# Recognizing a loop-rich surface of ureidoglycolate hydrolase

A surface built mostly from loops poses a mixed chemical problem. At this site on ureidoglycolate hydrolase from Sulfobacillus, proline and aromatic rings lie among hydroxyls, carboxylates and exposed backbone, so a binder has to cover nonpolar patches while compensating polar groups for the water they lose. Here the binder was a helical, 69-residue minibinder that faced the site with helices 1 and 3.

Target sequence: MITDTELIIPVIPATEETIAPFGILLSPNVLKPGLPIPFYQGSVEEGANLDFVCNGRPVIRTARISYREPEVIWLEHHKILTQVFIGLGNVPFVMVLGEPTSESVPDLNRVKAFYFPGGHGVMLWQKVWHDFPLAVSEPVTIFTINSEEVVDALASQPVPQDMATGDVYKLHVKTHTGKTLRVSF

Starting binder sequence: SENLSESDQQAEREVELLKLAQAAAKNGDDFEDVLAKADVDDGSSAASIAESRARGRQDYAIFKKLAQQ

Predicted complex (target, then binder):
Amino acid sequence: MITDTELIIPVIPATEETIAPFGILLSPNVLKPGLPIPFYQGSVEEGANLDFVCNGRPVIRTARISYREPEVIWLEHHKILTQVFIGLGNVPFVMVLGEPTSESVPDLNRVKAFYFPGGHGVMLWQKVWHDFPLAVSEPVTIFTINSEEVVDALASQPVPQDMATGDVYKLHVKTHTGKTLRVSF
Amino acid sequence: SENLSESDQQAEREVELLKLAQAAAKNGDDFEDVLAKADVDDGSSAASIAESRARGRQDYAIFKKLAQQ
Repeated sequence: MITDTELIIPVIPATEETIAPFGILLSPNVLKPGLPIPFYQGSVEEGANLDFVCNGRPVIRTARISYREPEVIWLEHHKILTQVFIGLGNVPFVMVLGEPTSESVPDLNRVKAFYFPGGHGVMLWQKVWHDFPLAVSEPVTIFTINSEEVVDALASQPVPQDMATGDVYKLHVKTHTGKTLRVSF
Repeated sequence: SENLSESDQQAEREVELLKLAQAAAKNGDDFEDVLAKADVDDGSSAASIAESRARGRQDYAIFKKLAQQ
């Protein structure tokens, strides 16, 4: 029996329209209007700037995400970093994203689960709540553009816990909202 | 179908196949029968559709193992 405390989030496609409240979709399509390129007779179509922002140094990383139960126990956001996630190869993944809020707690009515085909991804707006990517079935390798301060803050935490340092604002969802979250594939 | 980009069409197709794979595994359905009934021409290339169906089969196999009971 599902209780009042469990919220089931259906998976929806990540498209330019559905992702817009959360960030910029990264896909084979380039964002227009783009940079005019006078070289190579039109064979290069360069897209618009995506306006990546972070404090201090950006850091490029990869992460391998194996299948796990599609529970969302933790949500985090970054007040400055517009973090980038792209799935490498043709393996899909899911991200749970929450719209920015004026409070320090996510609005669970504005949390959605997005399916990204392989080679797709997102650059998040500032303050977008998110969790680590979920594998659908096979492990997926995620390319990220992060910040040095976020990486250092995460590296300094030996156990799972709430965080509010180094541009990392992470919370245990049930403690702060009374709800548990699960993605329904 | 709508006049969606090829990327949008792929994403919608793959989400539908994901849900069908999970349901088929739970219900003990033959996924090839499910694919035959669900395979609707959305204007995408044969290669794109075949790729999505292959991914659906991978998802089905995982969900079937998870739904063993």

Every structure was predicted, and every binding outcome was inferred from those models, not measured. Each mutant was made from, and compared with, the best design so far, called the baseline.

## E12M

The swap under evaluation was E12M, in helix 1, and the resulting binder was predicted to be far tighter than the starting design. Glutamate and methionine both lay against target P13, but a proline ring offers nothing to a charge, so the nonpolar chain probably suited it better. Binder A11 also gained contact with that proline, and binder I62 with target E138. This mutant became the baseline.

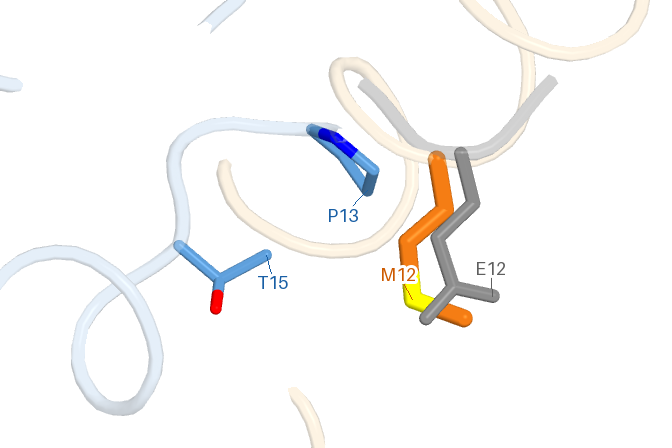
E12M beside target P13 and T15, with the old side chain gray, the new one orange and target residues blue. Only one of the repeated predictions is pictured each time, with dashes for its possible hydrogen bonds; only those that persist from model to model count as bonds in the text.

## E14L and L66Y

With E14L in helix 1 and L66Y in helix 3, predicted engagement of the target was far worse, and the baseline stood. Leucine touched target Y115 and P117 but lacked the glutamate's hydrogen bond to Y115, while tyrosine 66 kept the contact with target Y67. Binder Q10 and A11 lost their contacts with target P117 and P13, respectively. The missing hydrogen bond was a plausible cause, although neither swap was tested alone.

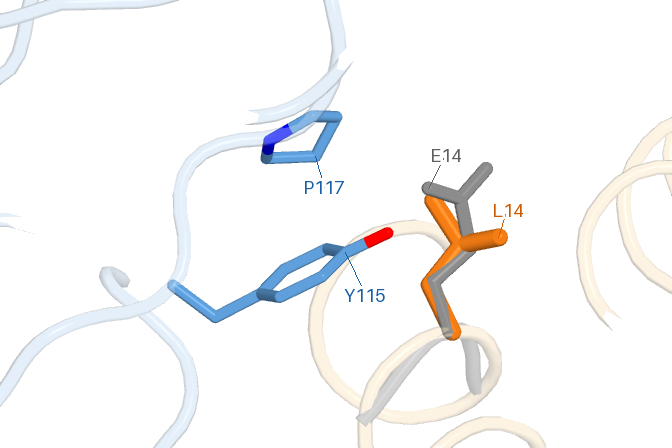
E14L with target Y115 and P117.

## D59S

Relative to the baseline, D59S in helix 3 lowered predicted affinity and was dropped. Aspartate had hydrogen-bonded to target S137, whereas serine only grazed V136 and S137, probably being too short to keep the bond. Binder I62 also lost target E138, and a new contact between binder F63 and target F185 did not make up the difference.

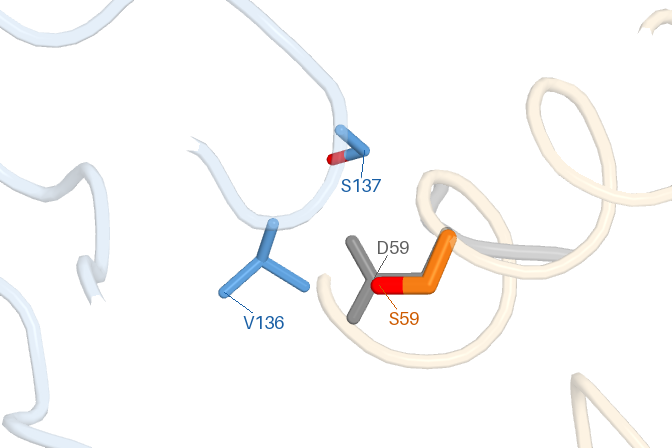
D59S with target V136 and S137.

## Q58E

The Q58E mutant, altered in helix 3, was computed to bind about as tightly as the baseline. Glutamine had merely brushed target E138, and glutamate made no lasting contact, so there seemed to be little at stake. The swap was not kept.

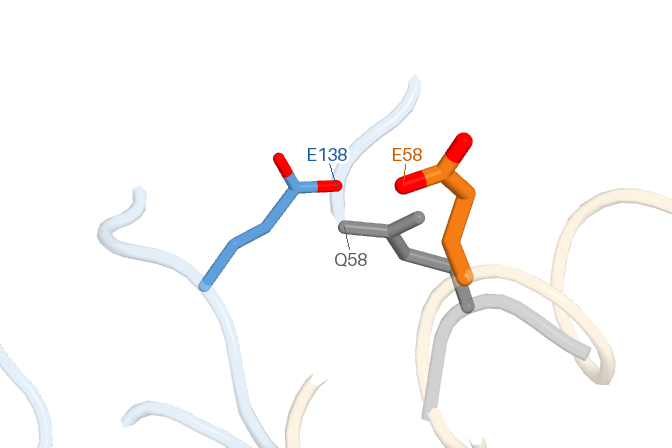
Q58E with target E138.

## D8E

With D8E in helix 1, the target was engaged less well in the prediction, and aspartate stayed. Both acids rested on target T15 and hydrogen-bonded to the backbone of target E16, close to its negative side chain. The longer glutamate also pressed against E16, while binder A11 lost target P13. The extra methylene may have crowded the like charges or nudged the helix.

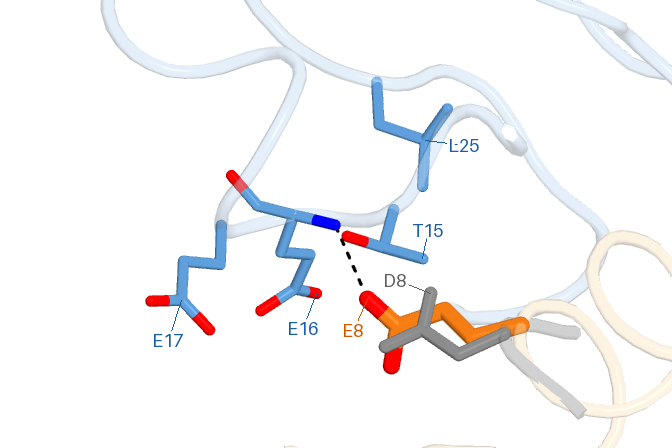
D8E among target T15, E16, E17 and L25.

## Q10H and E14W

Together, Q10H and E14W in helix 1 sharply lowered predicted affinity and were discarded. Glutamine had lain against target P117, and glutamate had both touched and hydrogen-bonded to target Y115. The mutant could not be placed reliably on the target, leaving no new contacts to explain the loss or divide it between the swaps.

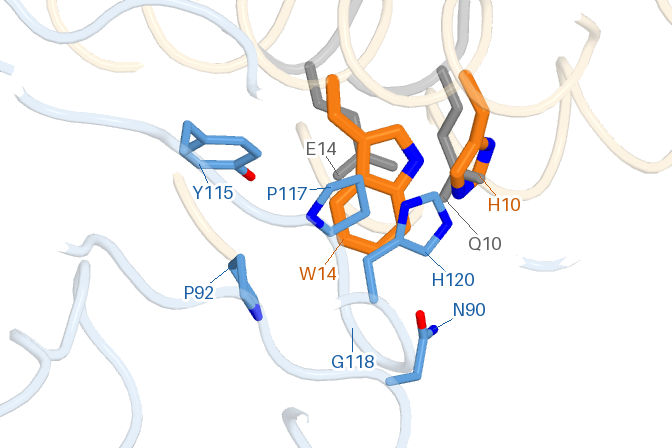
Q10H and E14W with target N90, P92, Y115, P117, G118 and H120.

## F63W

Evaluation of F63W, in helix 3, gave a binder predicted to be about as tight as the baseline. Phenylalanine had only skimmed target V136 and S137, while the larger indole reached target Y67 and F185. The added aromatic contact brought no evident benefit, and phenylalanine was retained.

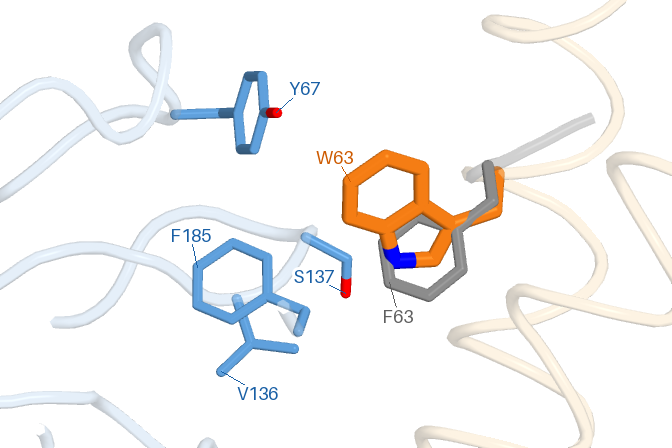
F63W with target Y67, V136, S137 and F185.

## D8N and R55K

With D8N in helix 1 and R55K in helix 3, modelled engagement was far poorer, and neither was kept. Asparagine preserved the contacts with target T15 and the E16 backbone, removed the like charge and added a hydrogen bond to target E17. Arginine 55 had bonded to the backbone of target N90, lain against P92 and formed a salt bridge with E138; lysine contacted only N90. The contacts pointed to position 55, but the pair did not isolate it.

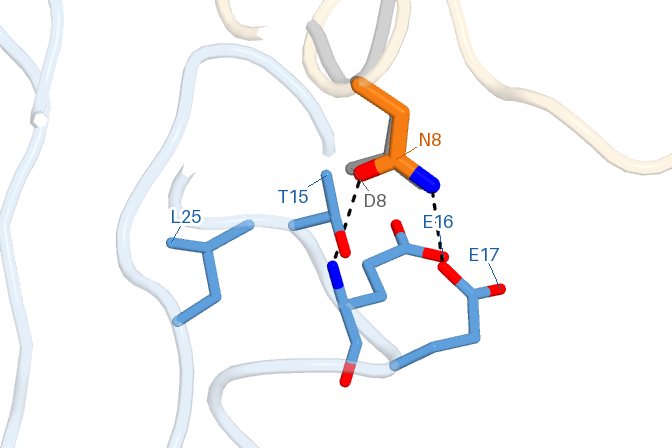
D8N among target T15, E16, E17 and L25.

## F63N

Against the baseline, F63N reduced predicted affinity and was set aside. Asparagine lost even the light touch that phenylalanine had made on target V136 and S137. Since tryptophan had been tolerated, nonpolar bulk may have mattered here, perhaps by supporting helix 3, though such slight contacts explained little.

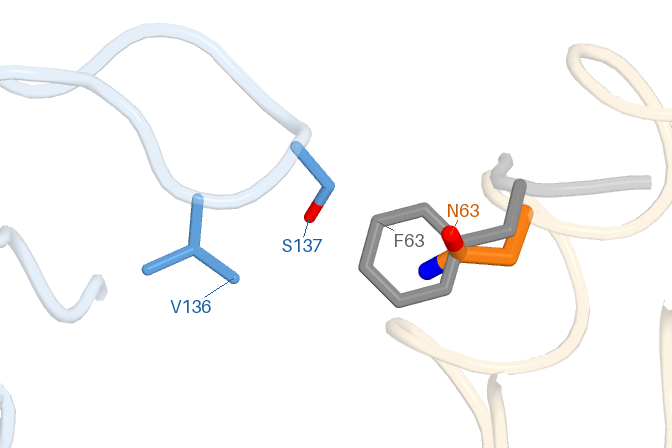
F63N with target V136 and S137.

## D8H and R55M

The mutant combining D8H and R55M was predicted to be a far looser binder, and the baseline remained. No dependable bound arrangement emerged. Methionine could not reproduce the arginine's salt bridge to target E138, and histidine replaced an aspartate bonded to the target E16 backbone, but the share of each was unknown.

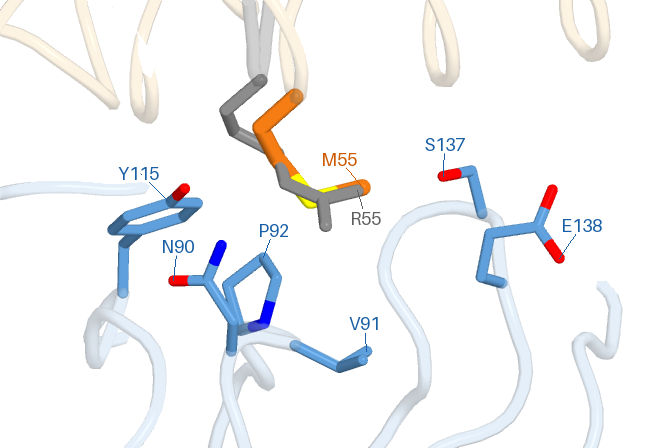
R55M with target N90, V91, P92, Y115, S137 and E138.

## E14L and F63I

Once E14L and F63I were in place, the target was expected to be held far less well, and both were dropped. Leucine again touched target Y115 and P117 without a hydrogen bond, and binder Q10 and A11 again lost target P117 and P13. Isoleucine grazed target V136 and S137 much as phenylalanine had. The repetition cast suspicion on E14L without clearing F63I.

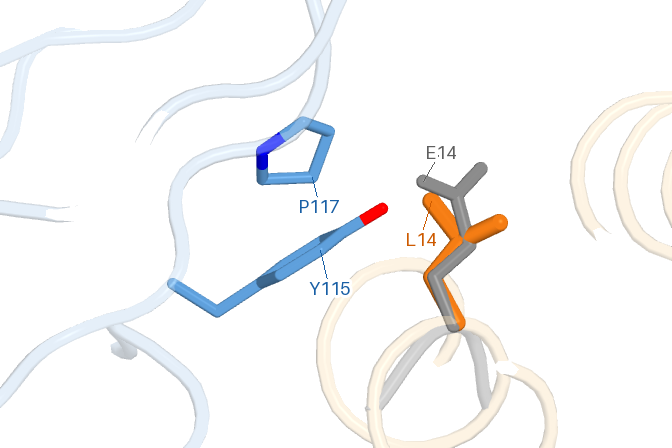
E14L beside target Y115 and P117.

## D8K

Reversing a charge with D8K lowered computed affinity, so the swap was not carried forward. A cation might seem attractive near target E16, but lysine kept only the contact with target T15 and lost the hydrogen bond to the E16 backbone. Accepting that bond with a short side chain apparently mattered more than relieving the repulsion.

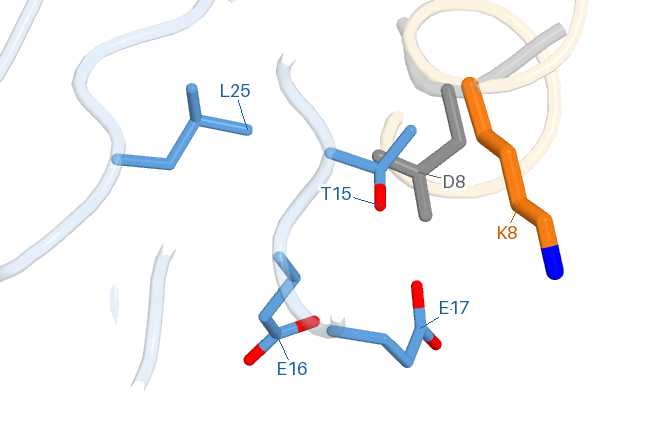
D8K among target T15, E16, E17 and L25.

## Q10R and M12V

Q10R and M12V were evaluated together in helix 1, and the resulting binder was predicted to be tighter than the baseline. Arginine kept the glutamine's contact with target P117 and added hydrogen bonds to target N90 and the G118 backbone, a natural role for a long side chain rich in donors. Valine, like methionine, covered target P13. The new bonds offered a likely explanation, but neither swap could be credited alone. Both entered the baseline.

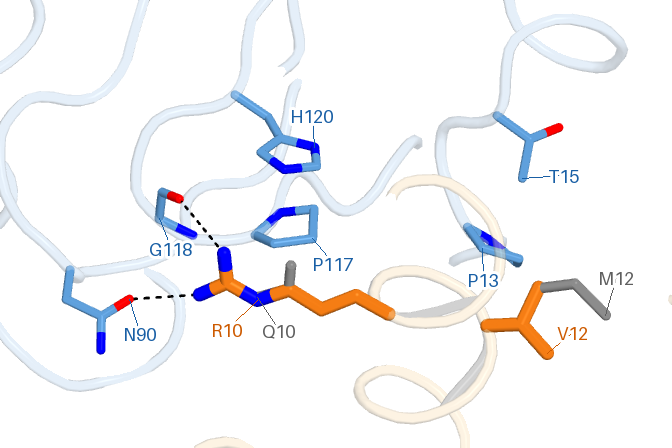
Q10R and M12V with target P13, T15, N90, P117, G118 and H120.

## L66R

With L66R near the end of helix 3, predicted engagement of the target improved. Arginine lay against target Y67, as leucine had, and also hydrogen-bonded to the backbone of target V136. It thus appeared to add a polar anchor without giving up packing. This mutant became the baseline.

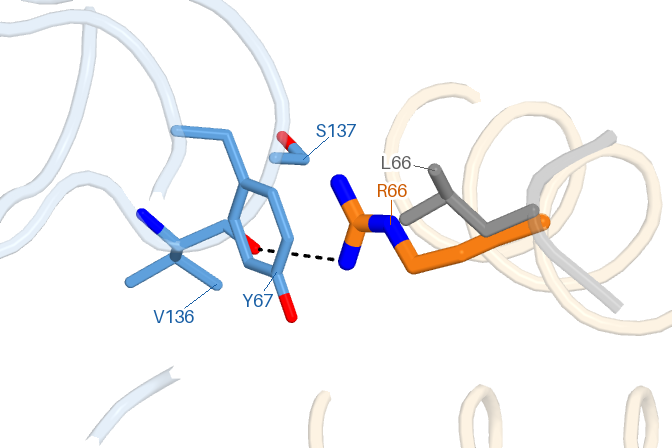
L66R with target Y67, V136 and S137.

## E14M and R66F

Compared with that baseline, E14M and R66F greatly lowered predicted affinity and were rejected. Methionine touched target Y115 and P117, and phenylalanine touched target Y67, but the hydrogen bonds to Y115 and the V136 backbone were gone. Binder R10 also traded its contact with target P117 for a hydrogen bond to H120. Packing alone seemed a poor substitute at one or both swapped positions.

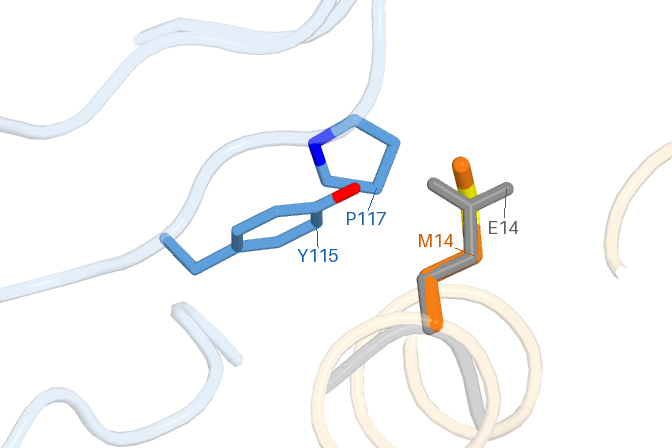
E14M with target Y115 and P117.

## R55K

Evaluated on its own, R55K gave a binder predicted to be looser than the baseline. Lysine kept the hydrogen bond to the target N90 backbone and the contact with P92, but lost the salt bridge to E138. New hydrogen bonds from binder E51 to target N90 and binder Q58 to target E138 did not compensate. Arginine, whose broad guanidinium probably spanned partners that one ammonium group could not, was retained.

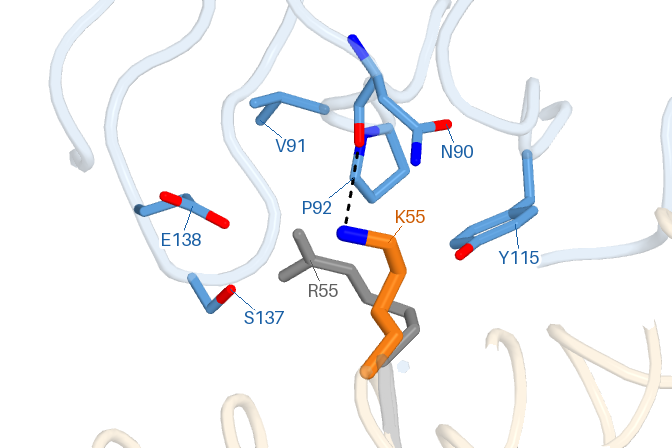
R55K with target N90, V91, P92, Y115, S137 and E138.

## I62T

With I62T in helix 3, the target was predicted to be engaged about as well as by the baseline. Threonine kept the contact with target S137 but not with E138. Elsewhere, binder E51 gained a hydrogen bond to target N90, and binder S5 lost one to target N29. These changes may have balanced out, and isoleucine stayed.

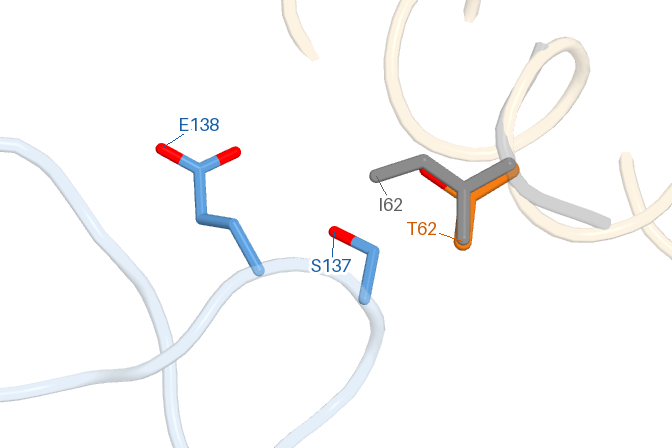
I62T with target S137 and E138.

## What this target wants from a binder

The best design overall carried Q10R, E12V (by way of methionine) and L66R, and was predicted to bind far better than the start.

Final binder sequence: SENLSESDQRAVREVELLKLAQAAAKNGDDFEDVLAKADVDDGSSAASIAESRARGRQDYAIFKKRAQQ

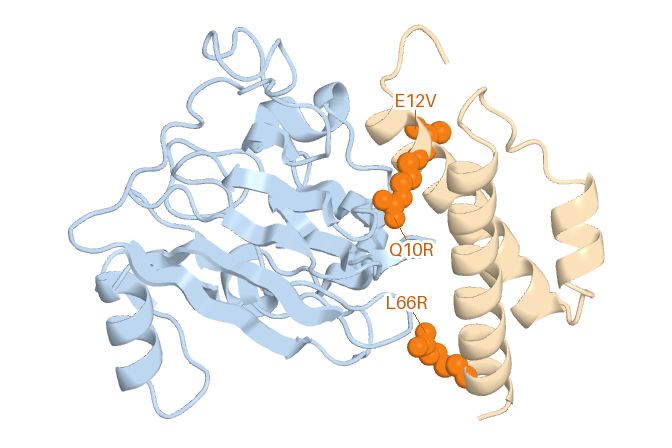
The whole final complex, with the target pale blue, the binder pale orange and side chains that differ from the start as orange spheres.

On binder helix 1, the predictions favored a nonpolar residue at position 12 against target P13. Alongside it, binder A11, V15 and L18, which were never varied, covered target P13, P117, Y115 and V136. Position 8 did best with a short aspartate bonded to the target E16 backbone, and position 14 with glutamate bonded to target Y115. Every mutant lacking that glutamate fared far worse, although each carried a second swap. Arginine at 10, reaching target N90 and G118, was favored in combination with valine at 12.

On helix 3, the predictions favored arginine at 55 to span target N90, P92 and E138, aspartate at 59 to bond to target S137, and arginine at 66 to meet target Y67 and the V136 backbone. Position 63 accepted either large aromatic tried, while 58 and 62 each tolerated the one swap made there.

The predictions argued against glutamate at 12, glutamate or lysine at 8, lysine at 55, serine at 59 and asparagine at 63. More broadly, they disfavored trading hydrogen bonds for purely nonpolar contact, and suggested that conserving a charge was not enough when the side chain's reach or shape changed.